Nanobody mutations against a Rikenellaceae ComF family protein

The target is a ComF family protein from Rikenellaceae, and the sequence used here may be just one domain of it. The binder is a nanobody (VHH), numbered sequentially along its chain rather than by an antibody scheme.

Target sequence: MSILSDIIADVRSLVVPRSCPICGGPMPRGQTVVCTACEATAPLTMLWEERANAMHERFWGLLPVEEASALLWYVEGSPWRDAVHRFKYAGRWLSAYDLGRWYGALLRESGAYADVDVIIPVPLHWRRRLWRGYNQAEYLAEGMAREMGLEVDRHSLCRHRYNASQTSQSHADRWDNVEGIFRVRNGKALENKHILLVDDVFTTGATIMSLGETILRAVPSARLSVAVLATTRRSLRLEP

Starting nanobody: EVQLVESGGGLVQAGGSLRLSCVASGITIEGSYMAWYRQPPGNERDWVATIWRDRTFYADSVKGRFTVSRDNAKNTLYLQMNSLEPEDTATYYCWDLFARIWGQGTLVTVSS

Computed backbone of the complex, before any changes:
Amino acid sequence: MSILSDIIADVRSLVVPRSCPICGGPMPRGQTVVCTACEATAPLTMLWEERANAMHERFWGLLPVEEASALLWYVEGSPWRDAVHRFKYAGRWLSAYDLGRWYGALLRESGAYADVDVIIPVPLHWRRRLWRGYNQAEYLAEGMAREMGLEVDRHSLCRHRYNASQTSQSHADRWDNVEGIFRVRNGKALENKHILLVDDVFTTGATIMSLGETILRAVPSARLSVAVLATTRRSLRLEP
Amino acid sequence: EVQLVESGGGLVQAGGSLRLSCVASGITIEGSYMAWYRQPPGNERDWVATIWRDRTFYADSVKGRFTVSRDNAKNTLYLQMNSLEPEDTATYYCWDLFARIWGQGTLVTVSS
Repeated sequence: MSILSDIIADVRSLVVPRSCPICGGPMPRGQTVVCTACEATAPLTMLWEERANAMHERFWGLLPVEEASALLWYVEGSPWRDAVHRFKYAGRWLSAYDLGRWYGALLRESGAYADVDVIIPVPLHWRRRLWRGYNQAEYLAEGMAREMGLEVDRHSLCRHRYNASQTSQSHADRWDNVEGIFRVRNGKALENKHILLVDDVFTTGATIMSLGETILRAVPSARLSVAVLATTRRSLRLEP
Repeated sequence: EVQLVESGGGLVQAGGSLRLSCVASGITIEGSYMAWYRQPPGNERDWVATIWRDRTFYADSVKGRFTVSRDNAKNTLYLQMNSLEPEDTATYYCWDLFARIWGQGTLVTVSS
């Protein structure tokens, strides 16, 4: 088993040149995620350097969140925007994992996430899982967990299955769909844990707020932090 | 029965101070996630301040003038409002996340 898969991986590395998933250019030796030029120009939010940052503020009055951060600004017209959308370019699951390692190292170095106990990727809707065959948040979380020295919990939270044929596109699909979507399957595993919730994109925050409220209602002793791959300045109300 | 009852509202002149109280019954507020909101006449309800464990957060419009606190022995949440302005005129509500309840509100009117 492992010998055959190792041989296949070795052959592929010999005949498929690595290219930067952001710009398509050559990958210099020693670079694992992106080329040097893209690393230097990455639209990093730097939110992890301040506890009461603009993303954390989005939860004030709504959800008790210890820390909140995003790795990247989602910049219109940027190669980074396209790459975040298309983790399908050469080694897409590897790219999400490698971005996770980068992100996890940054969060570890910041020190603010040192007391996190477990990483939980936001559960993907079952319909999307069947279509994609994977959850980007899961790969991102695995990369982060490796660098932060944490475990990834895929079992304690889930999304409900909706029978859309019964209700179709009712008015309940607005905010009511977000509320009540999630369920805690194993609350005991989460008792007294500081949970880092990981997702790919932060927009309104409704998904995180719904999930976080569900967790805290079921497990009041839990603590929550949030880390996402990308957000926009508009989503954080830094622009009109 | 779980209840939040606000009090301490009234008429105050601009530049004055007022302290609102929110007495909780049927729940313990120690360590809870609690907030003050306000609804100006003819407007939507706006967030004012939050207290959670040892952390407090304030809307920009009240930062430096308002202080949220609680007395666990009295099971009471407070909002100390200083340097009041006419724009602070509103009905003030307290809210508890875990109980998912609002108080009935207390009216604050700031005259010029």

The site on the target runs from a helix carrying His56, Glu57, Phe59 and Trp60 into a loop spanning Gly61 to Glu66. Beside it lie a second helix with Glu213, Leu216 and Arg217, the loop residues Arg51 and Pro220, and Arg223 on a strand. All the structures and binding outcomes below come from computation, and none has been measured.

Round 1. R53K changes a CDR2 arginine that forms a salt bridge with target Glu66 and rests against the like-charged target Arg223. The design ranks about the same, so the starting nanobody remains the running best. Lysine keeps the salt bridge and stays near Arg223, though no longer lying against it. Either positive side chain seems able to serve Glu66.

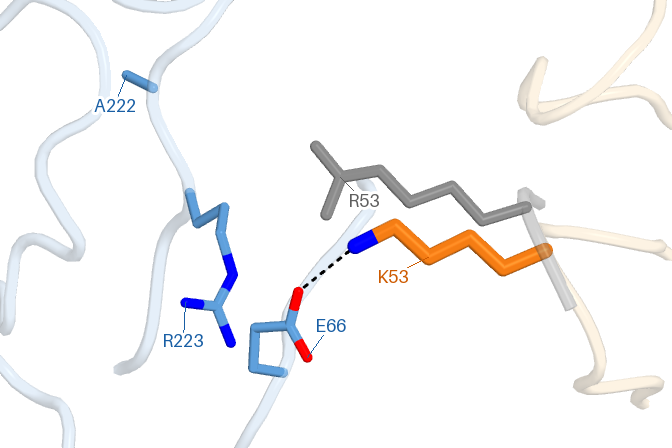
R53K near target Glu66 and Arg223, with the old side chain in gray, the new one in orange and target residues in blue. Each close-up shows one of several predicted models, with close polar atoms joined by dashes; the text goes by what most predictions agree on, which may be fewer bonds.

Round 2. F57Y adds a hydroxyl to the CDR2 ring that lies against target His56 and Trp60. The modelled interaction gets weaker, and the mutation is dropped. The variant has no reliable placement on the target, so its contacts cannot tell us why.

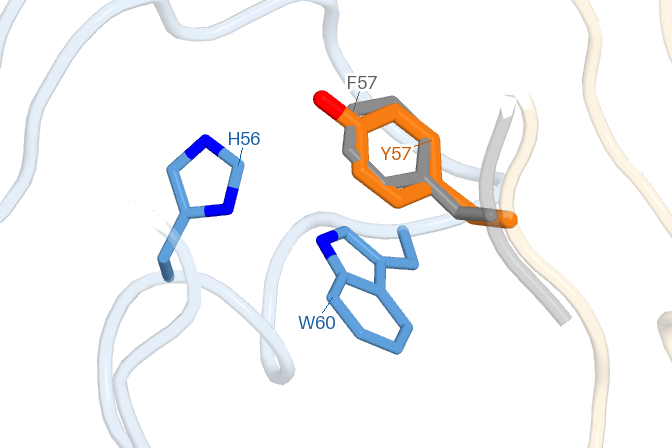
F57Y with target His56 and Trp60.

Round 3. L97K replaces a CDR3 leucine that touches target Pro64. This is predicted to impair binding severely, and leucine stays. No dependable bound structure emerges. A plausible reason is that a charged amine gives up water here and gets little back from a nonpolar surface.

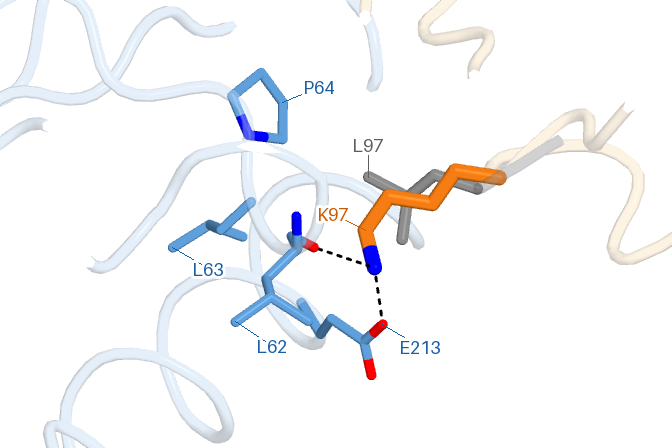
L97K with target Leu62, Leu63, Pro64 and Glu213.

Round 4. F98Y alters a CDR3 phenylalanine that only grazes target Leu216. The design ranks far better and becomes the running best. Tyr98 lies against target Pro220, while binder Arg55 gains contact with target Arg51 and binder Arg53 eases off target Arg223. Aromatic rings stack well on proline, which may contribute, but no hydrogen bond from the new hydroxyl appears to account for so large a gain.

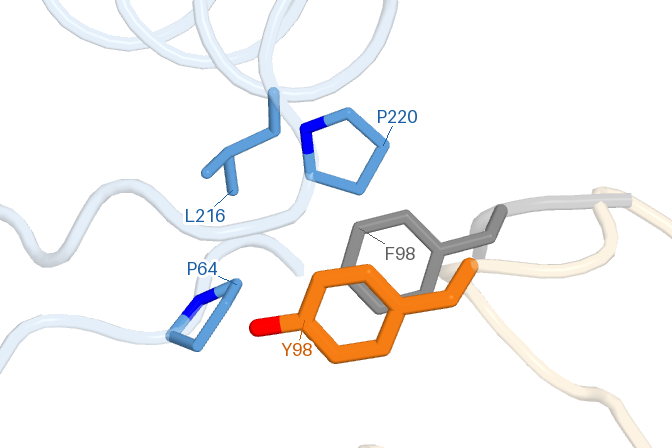
F98Y with target Pro64, Leu216 and Pro220.

Round 5. F57H, made with Tyr98 in place, swaps the ring against target His56 and Trp60 for a smaller, more polar one. The modelled interaction gets much weaker, and the running best stands. The binder's new histidine reaches Trp60 but loses target His56. Nearby, binder Arg55 trades its hydrogen bond to the backbone of target Glu66 for a salt bridge with that residue. Poorer coverage of the target helix is the likely cost.

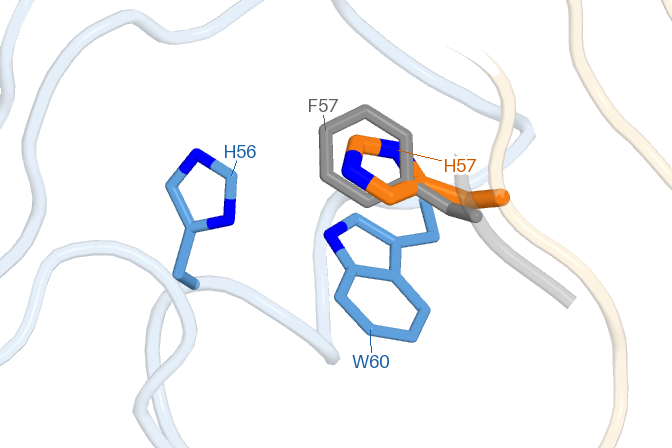
F57H with target His56 and Trp60.

Round 6. R100K shortens a CDR3 side chain that makes a salt bridge with target Glu213 and lies along target Arg217. It ranks far worse, so arginine is retained. The variant's binding geometry is uncertain, but positive charge alone is evidently not enough. Arginine's flat guanidinium group can both pair with a carboxylate and stack on another arginine, and lysine may be unable to fill that double role.

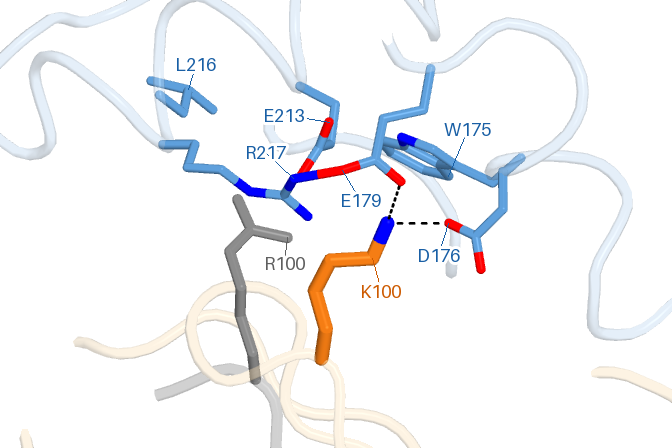
R100K with target residues including Glu213, Leu216 and Arg217.

Round 7. F57I puts a branched aliphatic side chain where the binder's ring meets target His56 and Trp60. A large loss of binding is predicted, and the mutation is discarded. There is no trustworthy complex to inspect, though isoleucine probably lacks the reach and flat face to cover both target rings.

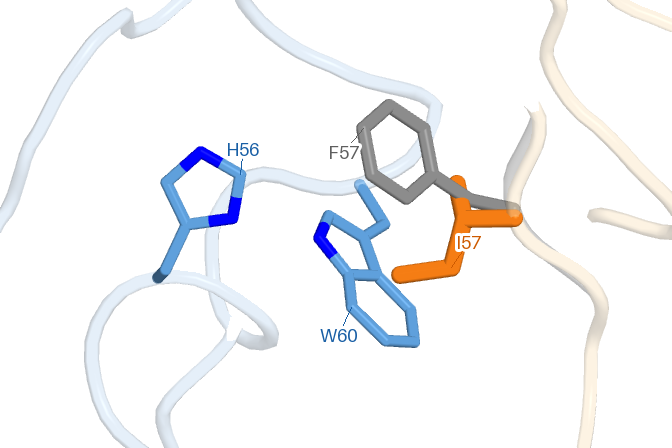
F57I laid onto the earlier design's pose, with target His56 and Trp60.

Round 8. Y33F removes the hydroxyl from a CDR1 tyrosine that hydrogen bonds to the backbone of target Phe59, Gly61 and Leu62 and touches Gly61, Leu63 and Pro64. The modelled interaction gets stronger, and Phe33 joins Tyr98 in the running best. The ring now nestles against the target loop from Gly61 through Pro64, and binder Thr50 moves its hydrogen bond from the backbone of target Gly61 to that of Trp60. The hydroxyl's bonds may not have repaid the cost of burying it, or losing it may let the ring settle more closely.

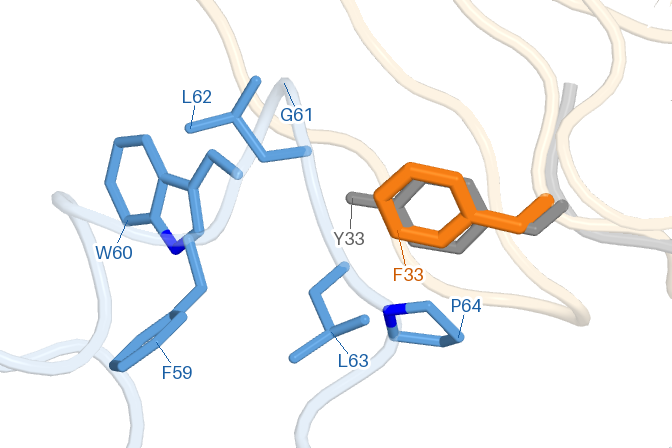
Y33F with the target stretch from Phe59 to Pro64.

Round 9. F57L offers target His56 and Trp60 a leucine in place of the phenylalanine they contact. The result ranks far worse, leaving the running best unchanged. Its placement is unreliable, but together with isoleucine it suggests that hydrophobicity alone does not satisfy this spot.

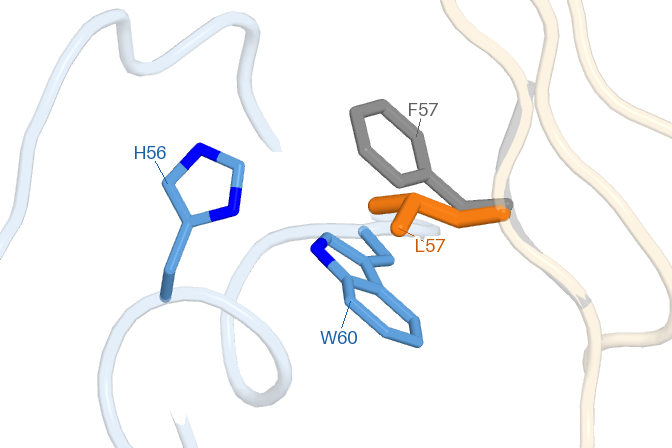
F57L laid onto the earlier design's pose, with target His56 and Trp60.

Round 10. T50M replaces the small CDR2 threonine that touches target Trp60 and hydrogen bonds to its backbone. Predicted binding is badly impaired, so threonine stays. The complex cannot be modelled with any certainty. Methionine has no hydroxyl to make that bond, and its length may also crowd the site; this mutation cannot separate the two effects.

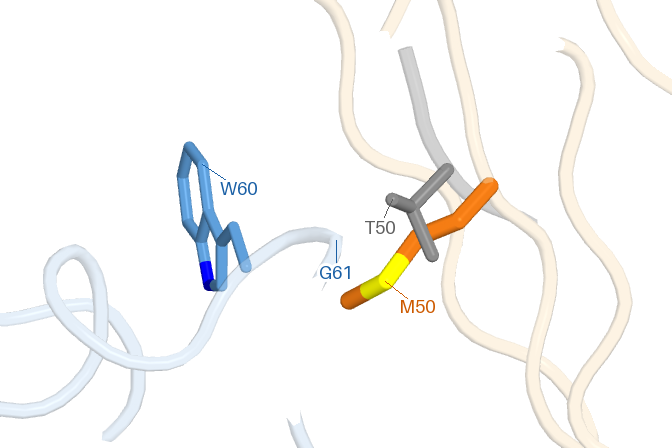
T50M with target Trp60 and Gly61.

Round 11. F57W enlarges the binder's ring against target His56 and Trp60. It ranks worse and is not carried forward. Tryptophan still touches both residues, and binder Arg55 gains a salt bridge with target Glu66, so the contacts do not explain the loss. The bulkier ring may simply fit less comfortably.

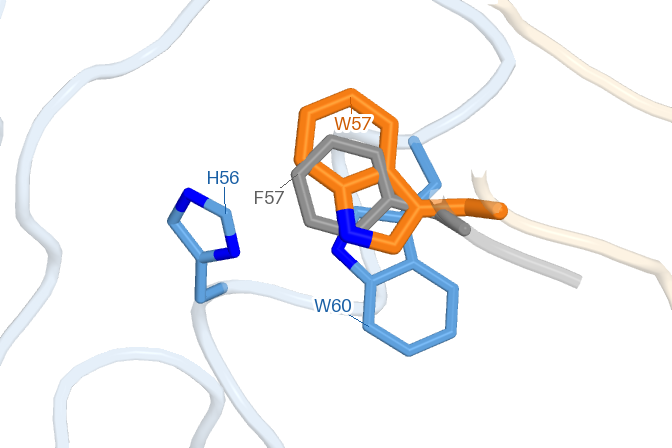
F57W with target His56 and Trp60.

Round 12. F57M exchanges the same ring, still against target His56 and Trp60, for a flexible chain. The modelled interaction gets much weaker, and phenylalanine is kept. Like histidine, methionine holds on to Trp60 and loses target His56, which again points to the value of spanning both. The salt bridge from binder Arg55 to target Glu66 appears here too, without rescuing the design.

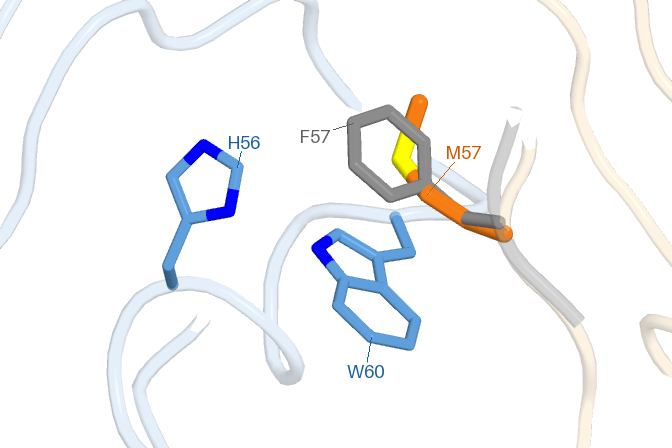
F57M with target His56 and Trp60.

Round 13. F57Y returns at the position facing target His56 and Trp60, now in a binder carrying Phe33 and Tyr98. This time the ranking is essentially unchanged, and the running best keeps phenylalanine. Tyrosine touches both target rings, and binder Arg55 again pairs with target Glu66. The contrast with round 2 suggests that tolerance for the hydroxyl depends on the rest of the interface, although variation between predictions could also play a part.

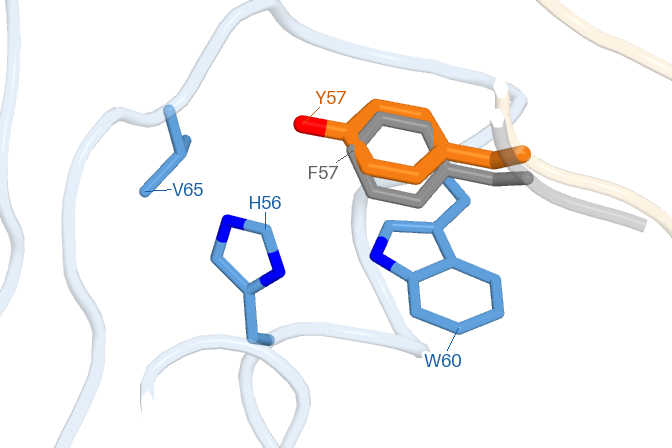
F57Y with target His56, Trp60 and Val65.

Round 14. L97F puts an aromatic ring in place of the CDR3 leucine touching target Pro64. It is predicted to improve binding and becomes the running best. Phe97 keeps Pro64 and also reaches target Leu63 and Leu216, while binder Trp95 gains target Leu62 and binder Tyr98 gains Pro64. The larger side chain seems to fill a nonpolar space between the target's loop and second helix, consistent with lysine's poor showing here.

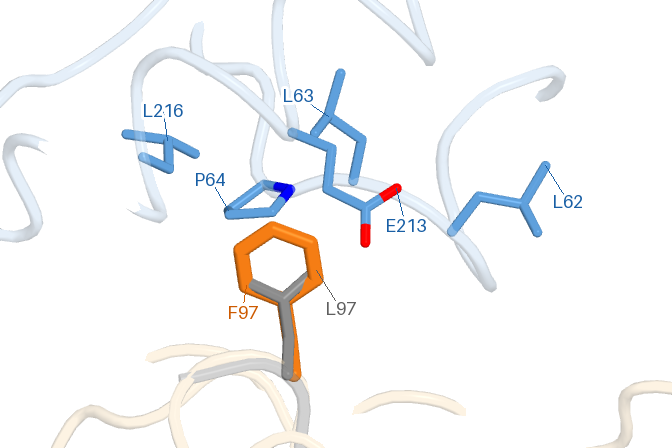
L97F with target Leu62, Leu63, Pro64, Glu213 and Leu216.

The best design overall carries Y33F, L97F and F98Y. It ranks far better than the start, and its interface is predicted with confidence.

Final nanobody: EVQLVESGGGLVQAGGSLRLSCVASGITIEGSFMAWYRQPPGNERDWVATIWRDRTFYADSVKGRFTVSRDNAKNTLYLQMNSLEPEDTATYYCWDFYARIWGQGTLVTVSS

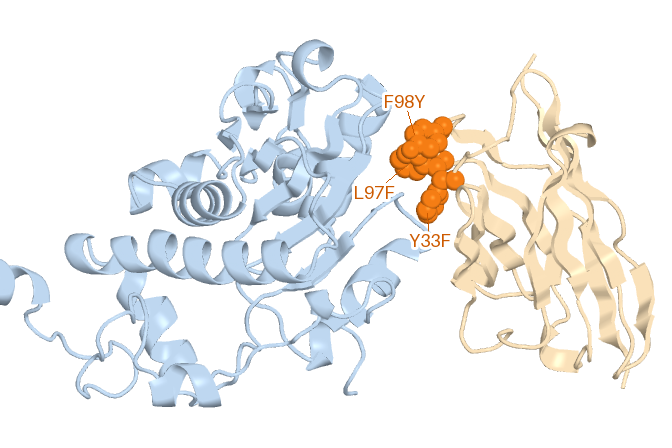
The final complex, with the target in pale blue, the binder in pale orange and the side chains that differ from the start as orange spheres.

For this target, the predictions favor aromatic coverage of the Gly61 to Pro64 loop and its neighbors. On the binder, that means phenylalanine at 33 against the loop, phenylalanine at 97 reaching toward target Leu216, and tyrosine at 98 against target Pro64 and Pro220. Position 57 does best with a six-membered aromatic ring spanning target His56 and Trp60, with phenylalanine more dependable than tyrosine. Binder Tyr37, Trp47, Trp52 and Trp95 also contact the target's Trp60 to Glu66 stretch, but their importance is untested.

Among the binder's polar contacts, the predictions favor keeping Thr50 at the target Trp60 backbone and Arg100 at target Glu213, while position 53 accepts arginine or lysine opposite target Glu66. They argue against lysine at 97 or 100, methionine at 50, a ring hydroxyl at 33, and histidine, tryptophan or aliphatic side chains at 57.